User: The target is an ArsR family transcriptional regulator from the Stenosarchaea group, possibly a single domain.

Target sequence: MNEFNYEKLEKLPPSAKLVFKTLEAKGQMTQKDIIRETILPSRTVRYAINRLKEEKILMERFYFIDSRQSLYEIKKPSNQILAV

Starting nanobody, numbered sequentially: QVQLQESGGGLVQAGGSLRLSCAKSGRTSGIGYMGWFRQAPGKEREFVAAIKLSSGSTNYADSVKGRFTILRDKGMNTAYLQMNSLEPEDTAVYYCAAGEINPAGYYGEDFWGQGTQVTVSS

Predicted starting complex, target first:
Amino acid sequence: MNEFNYEKLEKLPPSAKLVFKTLEAKGQMTQKDIIRETILPSRTVRYAINRLKEEKILMERFYFIDSRQSLYEIKKPSNQILAV
Amino acid sequence: QVQLQESGGGLVQAGGSLRLSCAKSGRTSGIGYMGWFRQAPGKEREFVAAIKLSSGSTNYADSVKGRFTILRDKGMNTAYLQMNSLEPEDTAVYYCAAGEINPAGYYGEDFWGQGTQVTVSS
Repeated sequence: MNEFNYEKLEKLPPSAKLVFKTLEAKGQMTQKDIIRETILPSRTVRYAINRLKEEKILMERFYFIDSRQSLYEIKKPSNQILAV
Repeated sequence: QVQLQESGGGLVQAGGSLRLSCAKSGRTSGIGYMGWFRQAPGKEREFVAAIKLSSGSTNYADSVKGRFTILRDKGMNTAYLQMNSLEPEDTAVYYCAAGEINPAGYYGEDFWGQGTQVTVSS
């Protein structure tokens, strides 16, 4: 369990917590996938994604199937190591 | 298993150019992209560029668009990063990446090189 993420998450609105838990359970998702799974308004999902990105909880990757979208996932513990 | 070997890093003056190379060896099945990330001291690793090996589709970080070009060879075992109009802010360790992409477009395991230093002097 990544306890650092849970401390940051505790301070975030319920929508961001729901999006986090959805990604934790499902893995990689586009914004459209997140909207479908959470049944939140799209504006609310965009806000939640932005809040999670600000706290560096979320990683955004290119979605090569449709470059107009991104894939989102929870950052892995290995991505927290900055040594070379 | 996939191994990546970067080369081409070094010291260059601002405004100059460098070309990085990354040779991939080992498994080829399931490897759908190659790309470049960079990490400056005290900062998080950030995306620079990626290319989908089958289609040649590319994507770039906004900070490098128009200055950097990612290329692949015909054999799809080597990726290049042509870096033009280099700025001191481009100073970082550059890591080659390669990774799995399934038919639905989701990422699997990623593989990383050891990194090559690029230093841009003012």

Model: The structures and binding effects here are model predictions, and experiments might show something different.

User: What does Ala50Pro do in the nanobody's CDR2?

Model: Computed binding stays about level. Ala50 only grazes the target's Phe64, whereas proline rests against both Phe62 and Phe64. The pose shifts and the binder's Tyr106 meets the target's Gln28, but these additions bring no clear gain. The starting design remains the baseline.

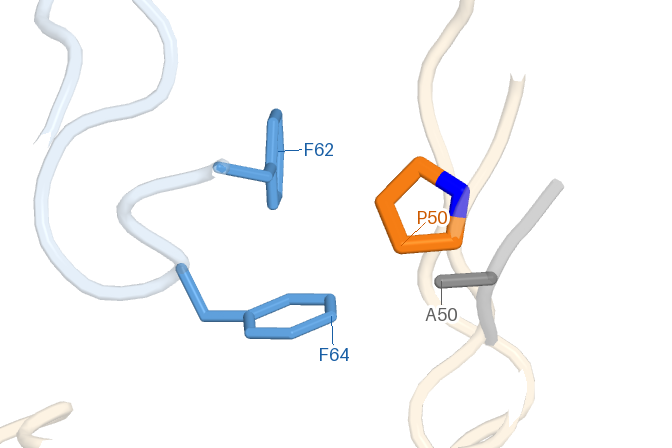
Ala50Pro beside target Phe62 and Phe64, with the old side chain gray, the new one orange and target residues blue. Here and below, any dashes link polar atoms that lie close in one sampled model; some don't hold up in repeat predictions, and the text doesn't count them.

User: What about Asn59Met in CDR2 with Asp110Gly in CDR3?

Model: Computed binding drops sharply, and no reliable pose emerges. In the baseline, Asn59 lies against the target's Phe62 and Asp110 forms a salt bridge with its Arg61. Glycine cannot supply that charge, though this trial cannot separate the two changes.

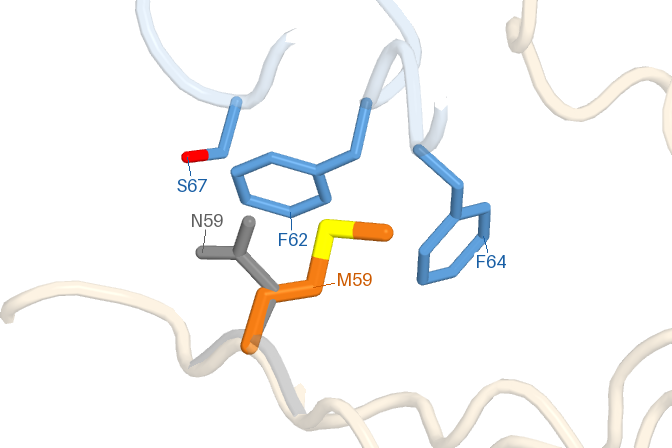
Asn59Met with target Phe62, Phe64 and Ser67.

User: And Ile101Leu in CDR3?

Model: The modelled interface improves, making this the new baseline. Both side chains press on the target's Phe64, so the contacts alone don't explain the gain. Leucine branches farther from the backbone, which may fit the aromatic ring better.

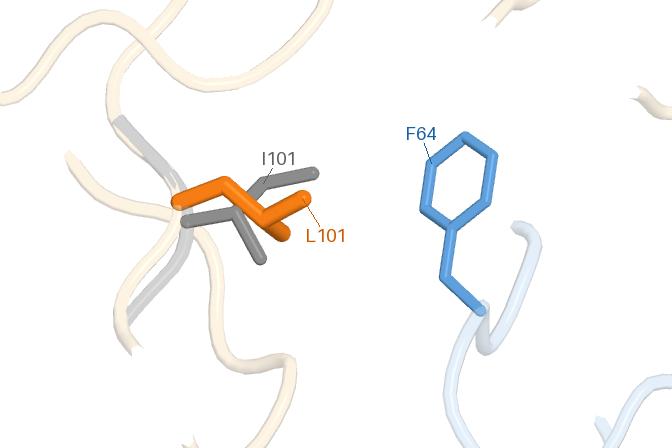
Ile101Leu next to target Phe64.

User: How does Tyr106Glu with Asp110Gly fare, both in CDR3?

Model: This is expected to be a much weaker binder, with no dependable placement. Tyr106 sits against the target's Gln28 and Leu71, and a charged glutamate is probably a poor neighbor for leucine. The salt bridge to Arg61 is removed too, so either change could be responsible.

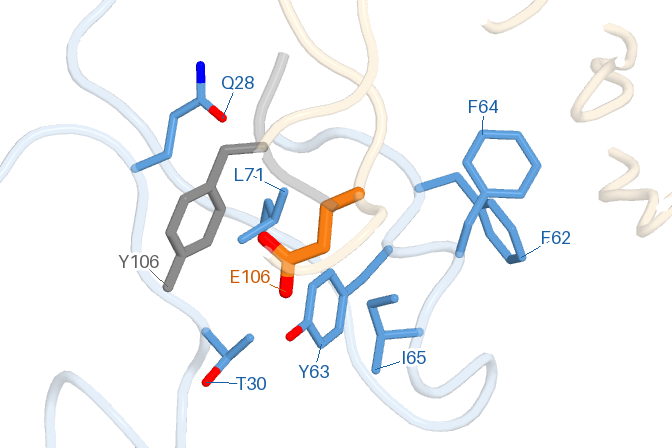
Tyr106Glu amid target residues including Gln28 and Leu71.

User: What happens with Lys52Gly in CDR2?

Model: The modelled interface deteriorates badly, leaving the pose uncertain. Lys52 lies against the target's Phe64, presumably through its long hydrocarbon stem. Glycine offers no such surface and may also loosen the loop.

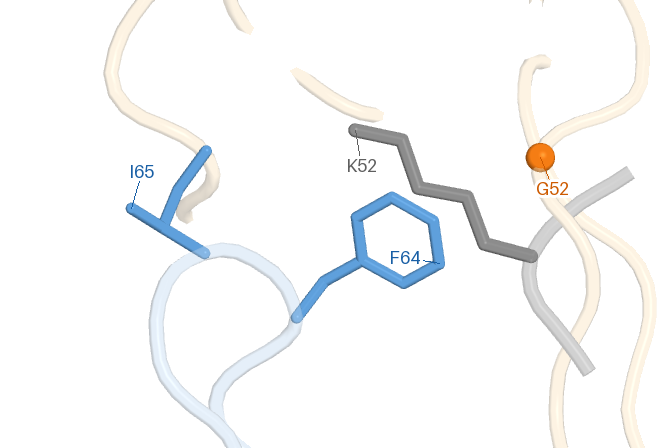
Lys52Gly near target Phe64 and Ile65.

User: Suppose Ser57Asn in CDR2 is paired with Tyr107Ser in CDR3?

Model: Computed binding goes far down, without a trustworthy pose. Ser57 only brushes the target's Phe64, but Tyr107 contacts its Arg61, Phe62, Phe64 and Leu71. It also hydrogen-bonds to the Phe62 backbone and, through its own backbone, to Gln28. Losing that ring is the likelier cause, though neither change is isolated.

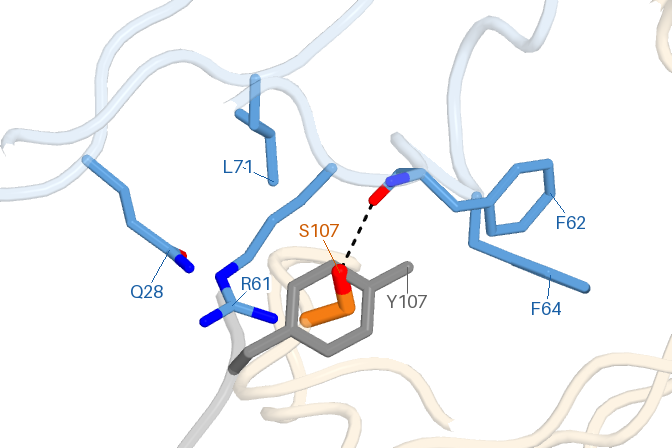
Tyr107Ser with target Gln28, Arg61, Phe62, Phe64 and Leu71.

User: What does Leu101Val do?

Model: It is expected to make a far weaker binder, one that cannot be placed with confidence. Leu101 leans on the target's Phe64, as isoleucine did. Valine is also hydrophobic but a carbon smaller, suggesting that this position needs enough reach to meet the ring.

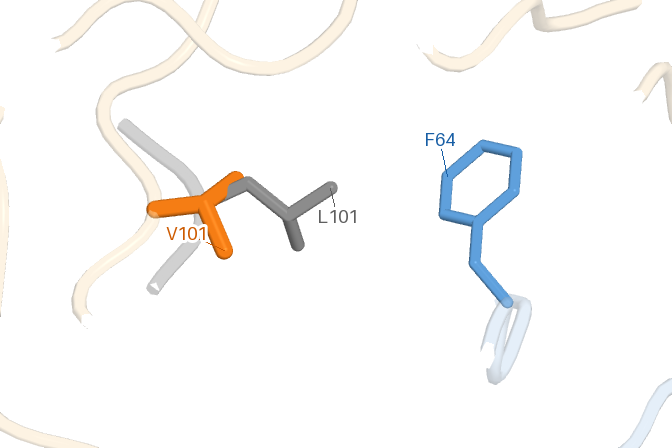
Leu101Val beside target Phe64.

User: How about Asn59Leu with Tyr107Gln?

Model: The modelled interface deteriorates severely, and no convincing pose remains. Leucine alters the contact with the target's Phe62, while glutamine can hydrogen-bond but lacks tyrosine's broad, flat face. Their separate effects are unknown.

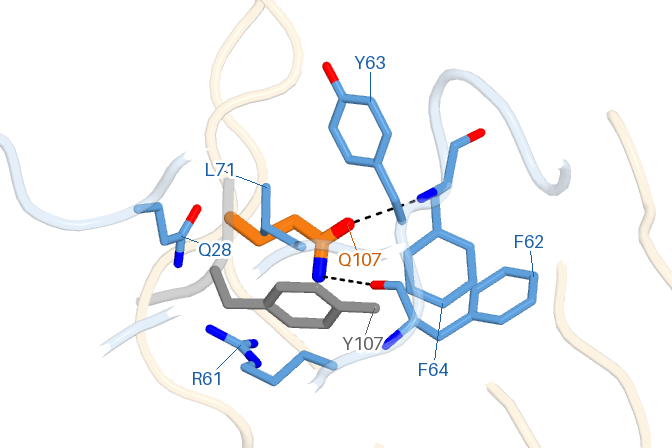
Tyr107Gln among target residues including Arg61, Phe62 and Leu71.

User: And Leu101Ala together with Tyr107Phe?

Model: Computed binding falls steeply, with the pose unresolved. Phenylalanine keeps the ring but lacks the hydroxyl, and alanine removes most of the side chain that meets the target's Phe64. Given the valine result, shortening position 101 could be enough to explain this.

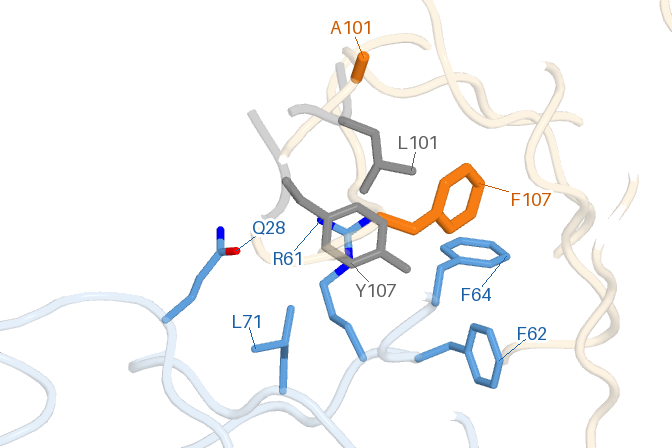
Leu101Ala and Tyr107Phe with target Gln28, Arg61, Phe62, Phe64 and Leu71.

User: What is the effect of Tyr107Leu alone?

Model: A much weaker binder is expected, again lacking a reliable pose. Leucine has neither tyrosine's flat ring to lay against the target's Arg61 and Phe62 nor its hydroxyl. Hydrophobic character alone appears insufficient here.

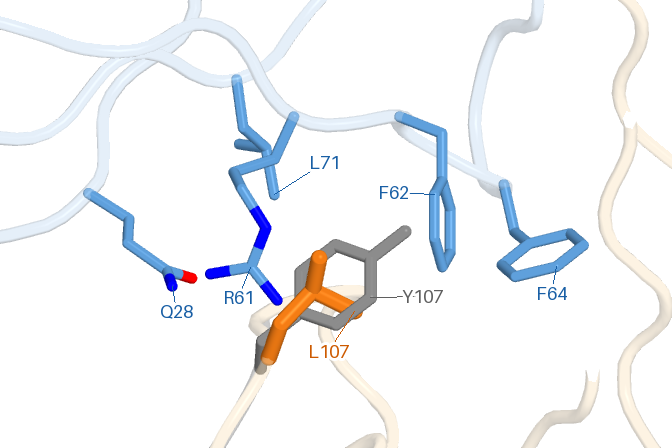
Tyr107Leu facing target Gln28, Arg61, Phe62, Phe64 and Leu71.

User: What about Tyr33Leu in CDR1 with Tyr107Gly?

Model: Computed binding goes down heavily, and the placement is uncertain. Tyr33 hydrogen-bonds to the target's Arg61 and touches Phe64. Leucine cannot make that bond, and glycine strips away the whole side chain at 107. Both changes remove partners of Arg61, so the cost of losing Tyr33 alone is unclear.

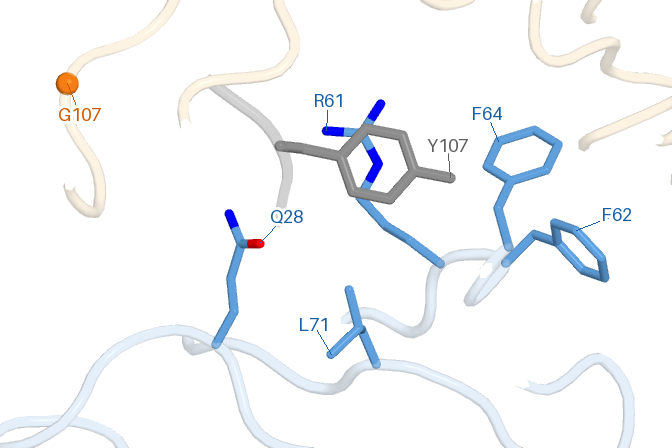
Tyr107Gly with target Gln28, Arg61, Phe62, Phe64 and Leu71.

User: How does Asn59Gly fare?

Model: Computed binding goes up, and this joins Leu101 in the baseline. Asparagine rested on the target's Phe62, while glycine only skims Phe62 and Phe64. The pose shifts: the binder's Phe37, Phe47 and Ala50 gain contact with the target's Met59, Phe62 and Phe64, respectively, while Tyr33 and Tyr107 leave Phe64. Removing the side chain may let the surfaces settle together more favorably.

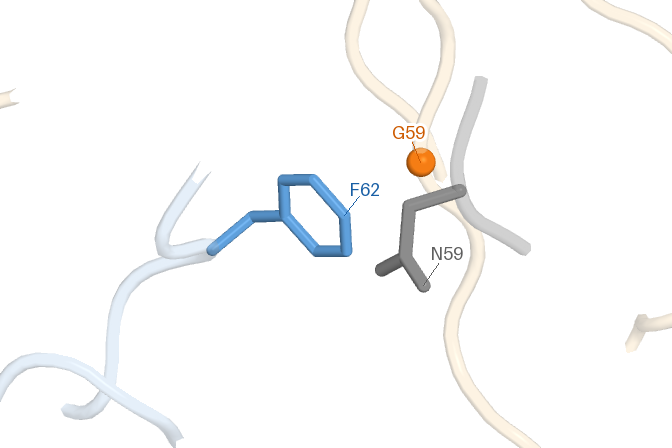
Asn59Gly beside target Phe62.

User: What do Ala50Ile and Ser57Asp do together in CDR2?

Model: The result is expected to be a stronger binder, so both enter the baseline. Ala50 meets only the target's Phe64, whereas isoleucine spans Phe62 and Phe64. Position 57 touches Phe64 as either serine or aspartate. The added hydrophobic contact is a plausible cause, but proline reached both rings without a gain in the starting design, and neither change can take sole credit.

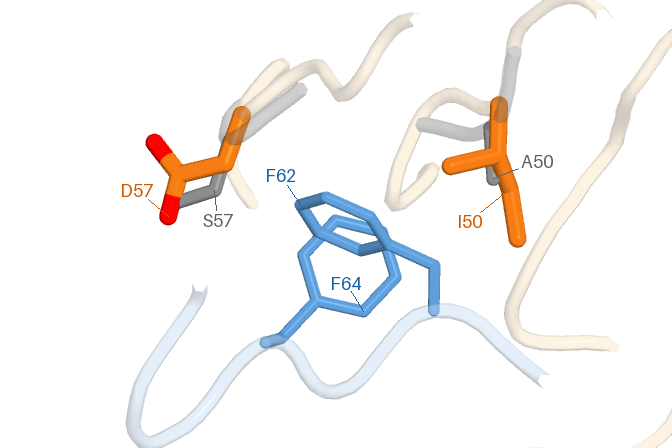
Ala50Ile and Ser57Asp with target Phe62 and Phe64.

User: And Asp110Gly by itself?

Model: The modelled interface deteriorates drastically, with no credible pose. Glycine removes the negative charge paired with the target's Arg61, which suggests that this salt bridge is an anchor. Its loss may also account for the earlier trials containing this change.

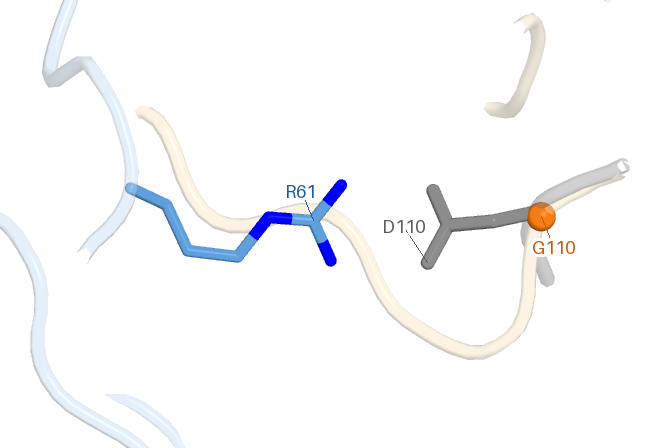
Asp110Gly opposite target Arg61.

User: What about Tyr107Phe by itself?

Model: Computed binding goes down, although the pose survives. Phenylalanine still contacts the target's Arg61, Phe62 and Leu71 and keeps its backbone bond to Gln28. Only the hydrogen bond to the Phe62 backbone disappears, so the ring seems to secure the placement while the hydroxyl adds to predicted binding.

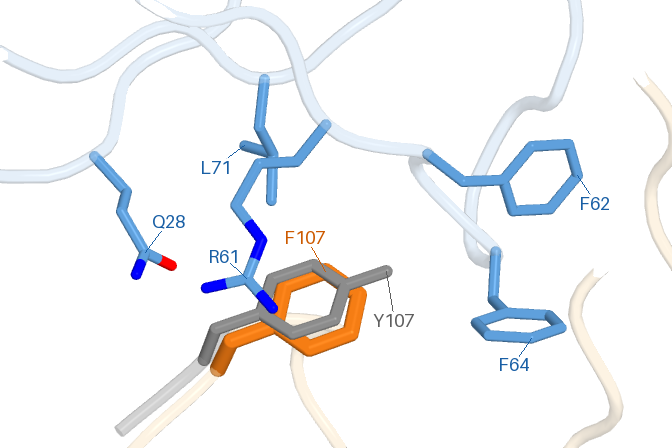
Tyr107Phe with target Gln28, Arg61, Phe62, Phe64 and Leu71.

User: How does Tyr106Arg with Tyr107Thr turn out?

Model: It is expected to be a far weaker binder, with no settled pose. Arginine puts a charge where Tyr106 meets the target's Leu71, and threonine is probably too small to cover Arg61, Phe62 and Leu71. The loss fits the other ringless variants at 107, leaving arginine's share unknown.

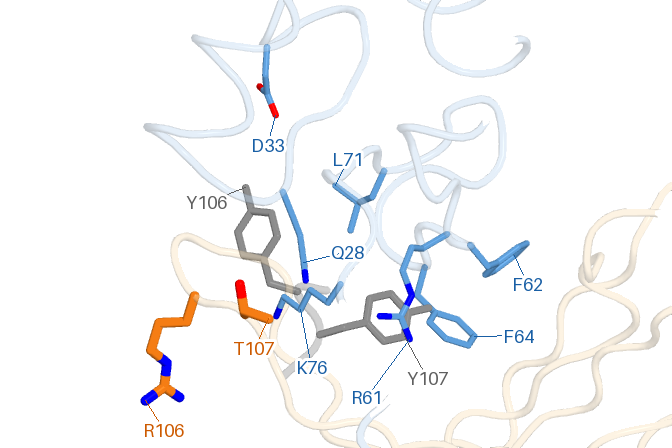
Tyr106Arg and Tyr107Thr amid target residues including Arg61, Phe62 and Leu71.

User: Which design is best overall?

Model: The baseline carrying Ala50Ile, Ser57Asp, Asn59Gly and Ile101Leu. Its computed binding is far above that of the starting design, and its interface is confidently predicted.

Its sequence is: QVQLQESGGGLVQAGGSLRLSCAKSGRTSGIGYMGWFRQAPGKEREFVAIIKLSSGDTGYADSVKGRFTILRDKGMNTAYLQMNSLEPEDTAVYYCAAGELNPAGYYGEDFWGQGTQVTVSS

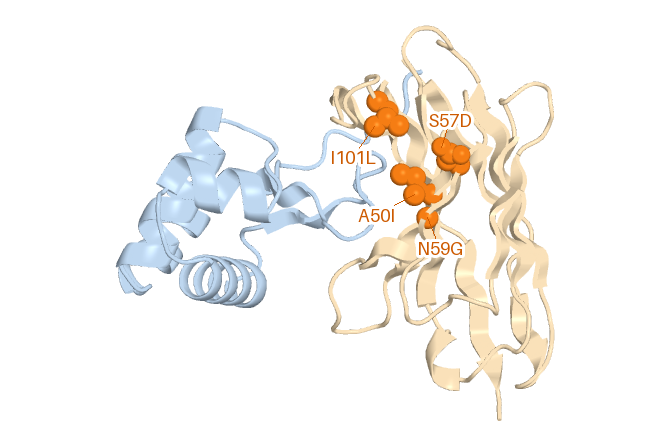
The final complex, with the target pale blue, the binder pale orange and side chains that differ from the start as orange spheres.

User: What does this target want from a binder?

Model: The predictions favor covering the target's Phe62 and Phe64 with nonpolar surface while giving its Arg61 polar partners. On the binder, that means tyrosine at 107 for both ring and hydroxyl, aspartate at 110 for the salt bridge, leucine at 101, and a long side chain such as lysine at 52. Glycine suits 59, and Ile50 with Asp57 is favored as a pair.

The binder's Tyr33 bonds to Arg61, Tyr106 covers Leu71, and framework residues Phe47 and Glu44 meet Phe62 and the Lys56 and Lys75 pair, respectively, though none is tested alone. The predictions argue against shrinking 52 or 101, replacing Asp110 with glycine, or giving up the ring or hydroxyl of Tyr107.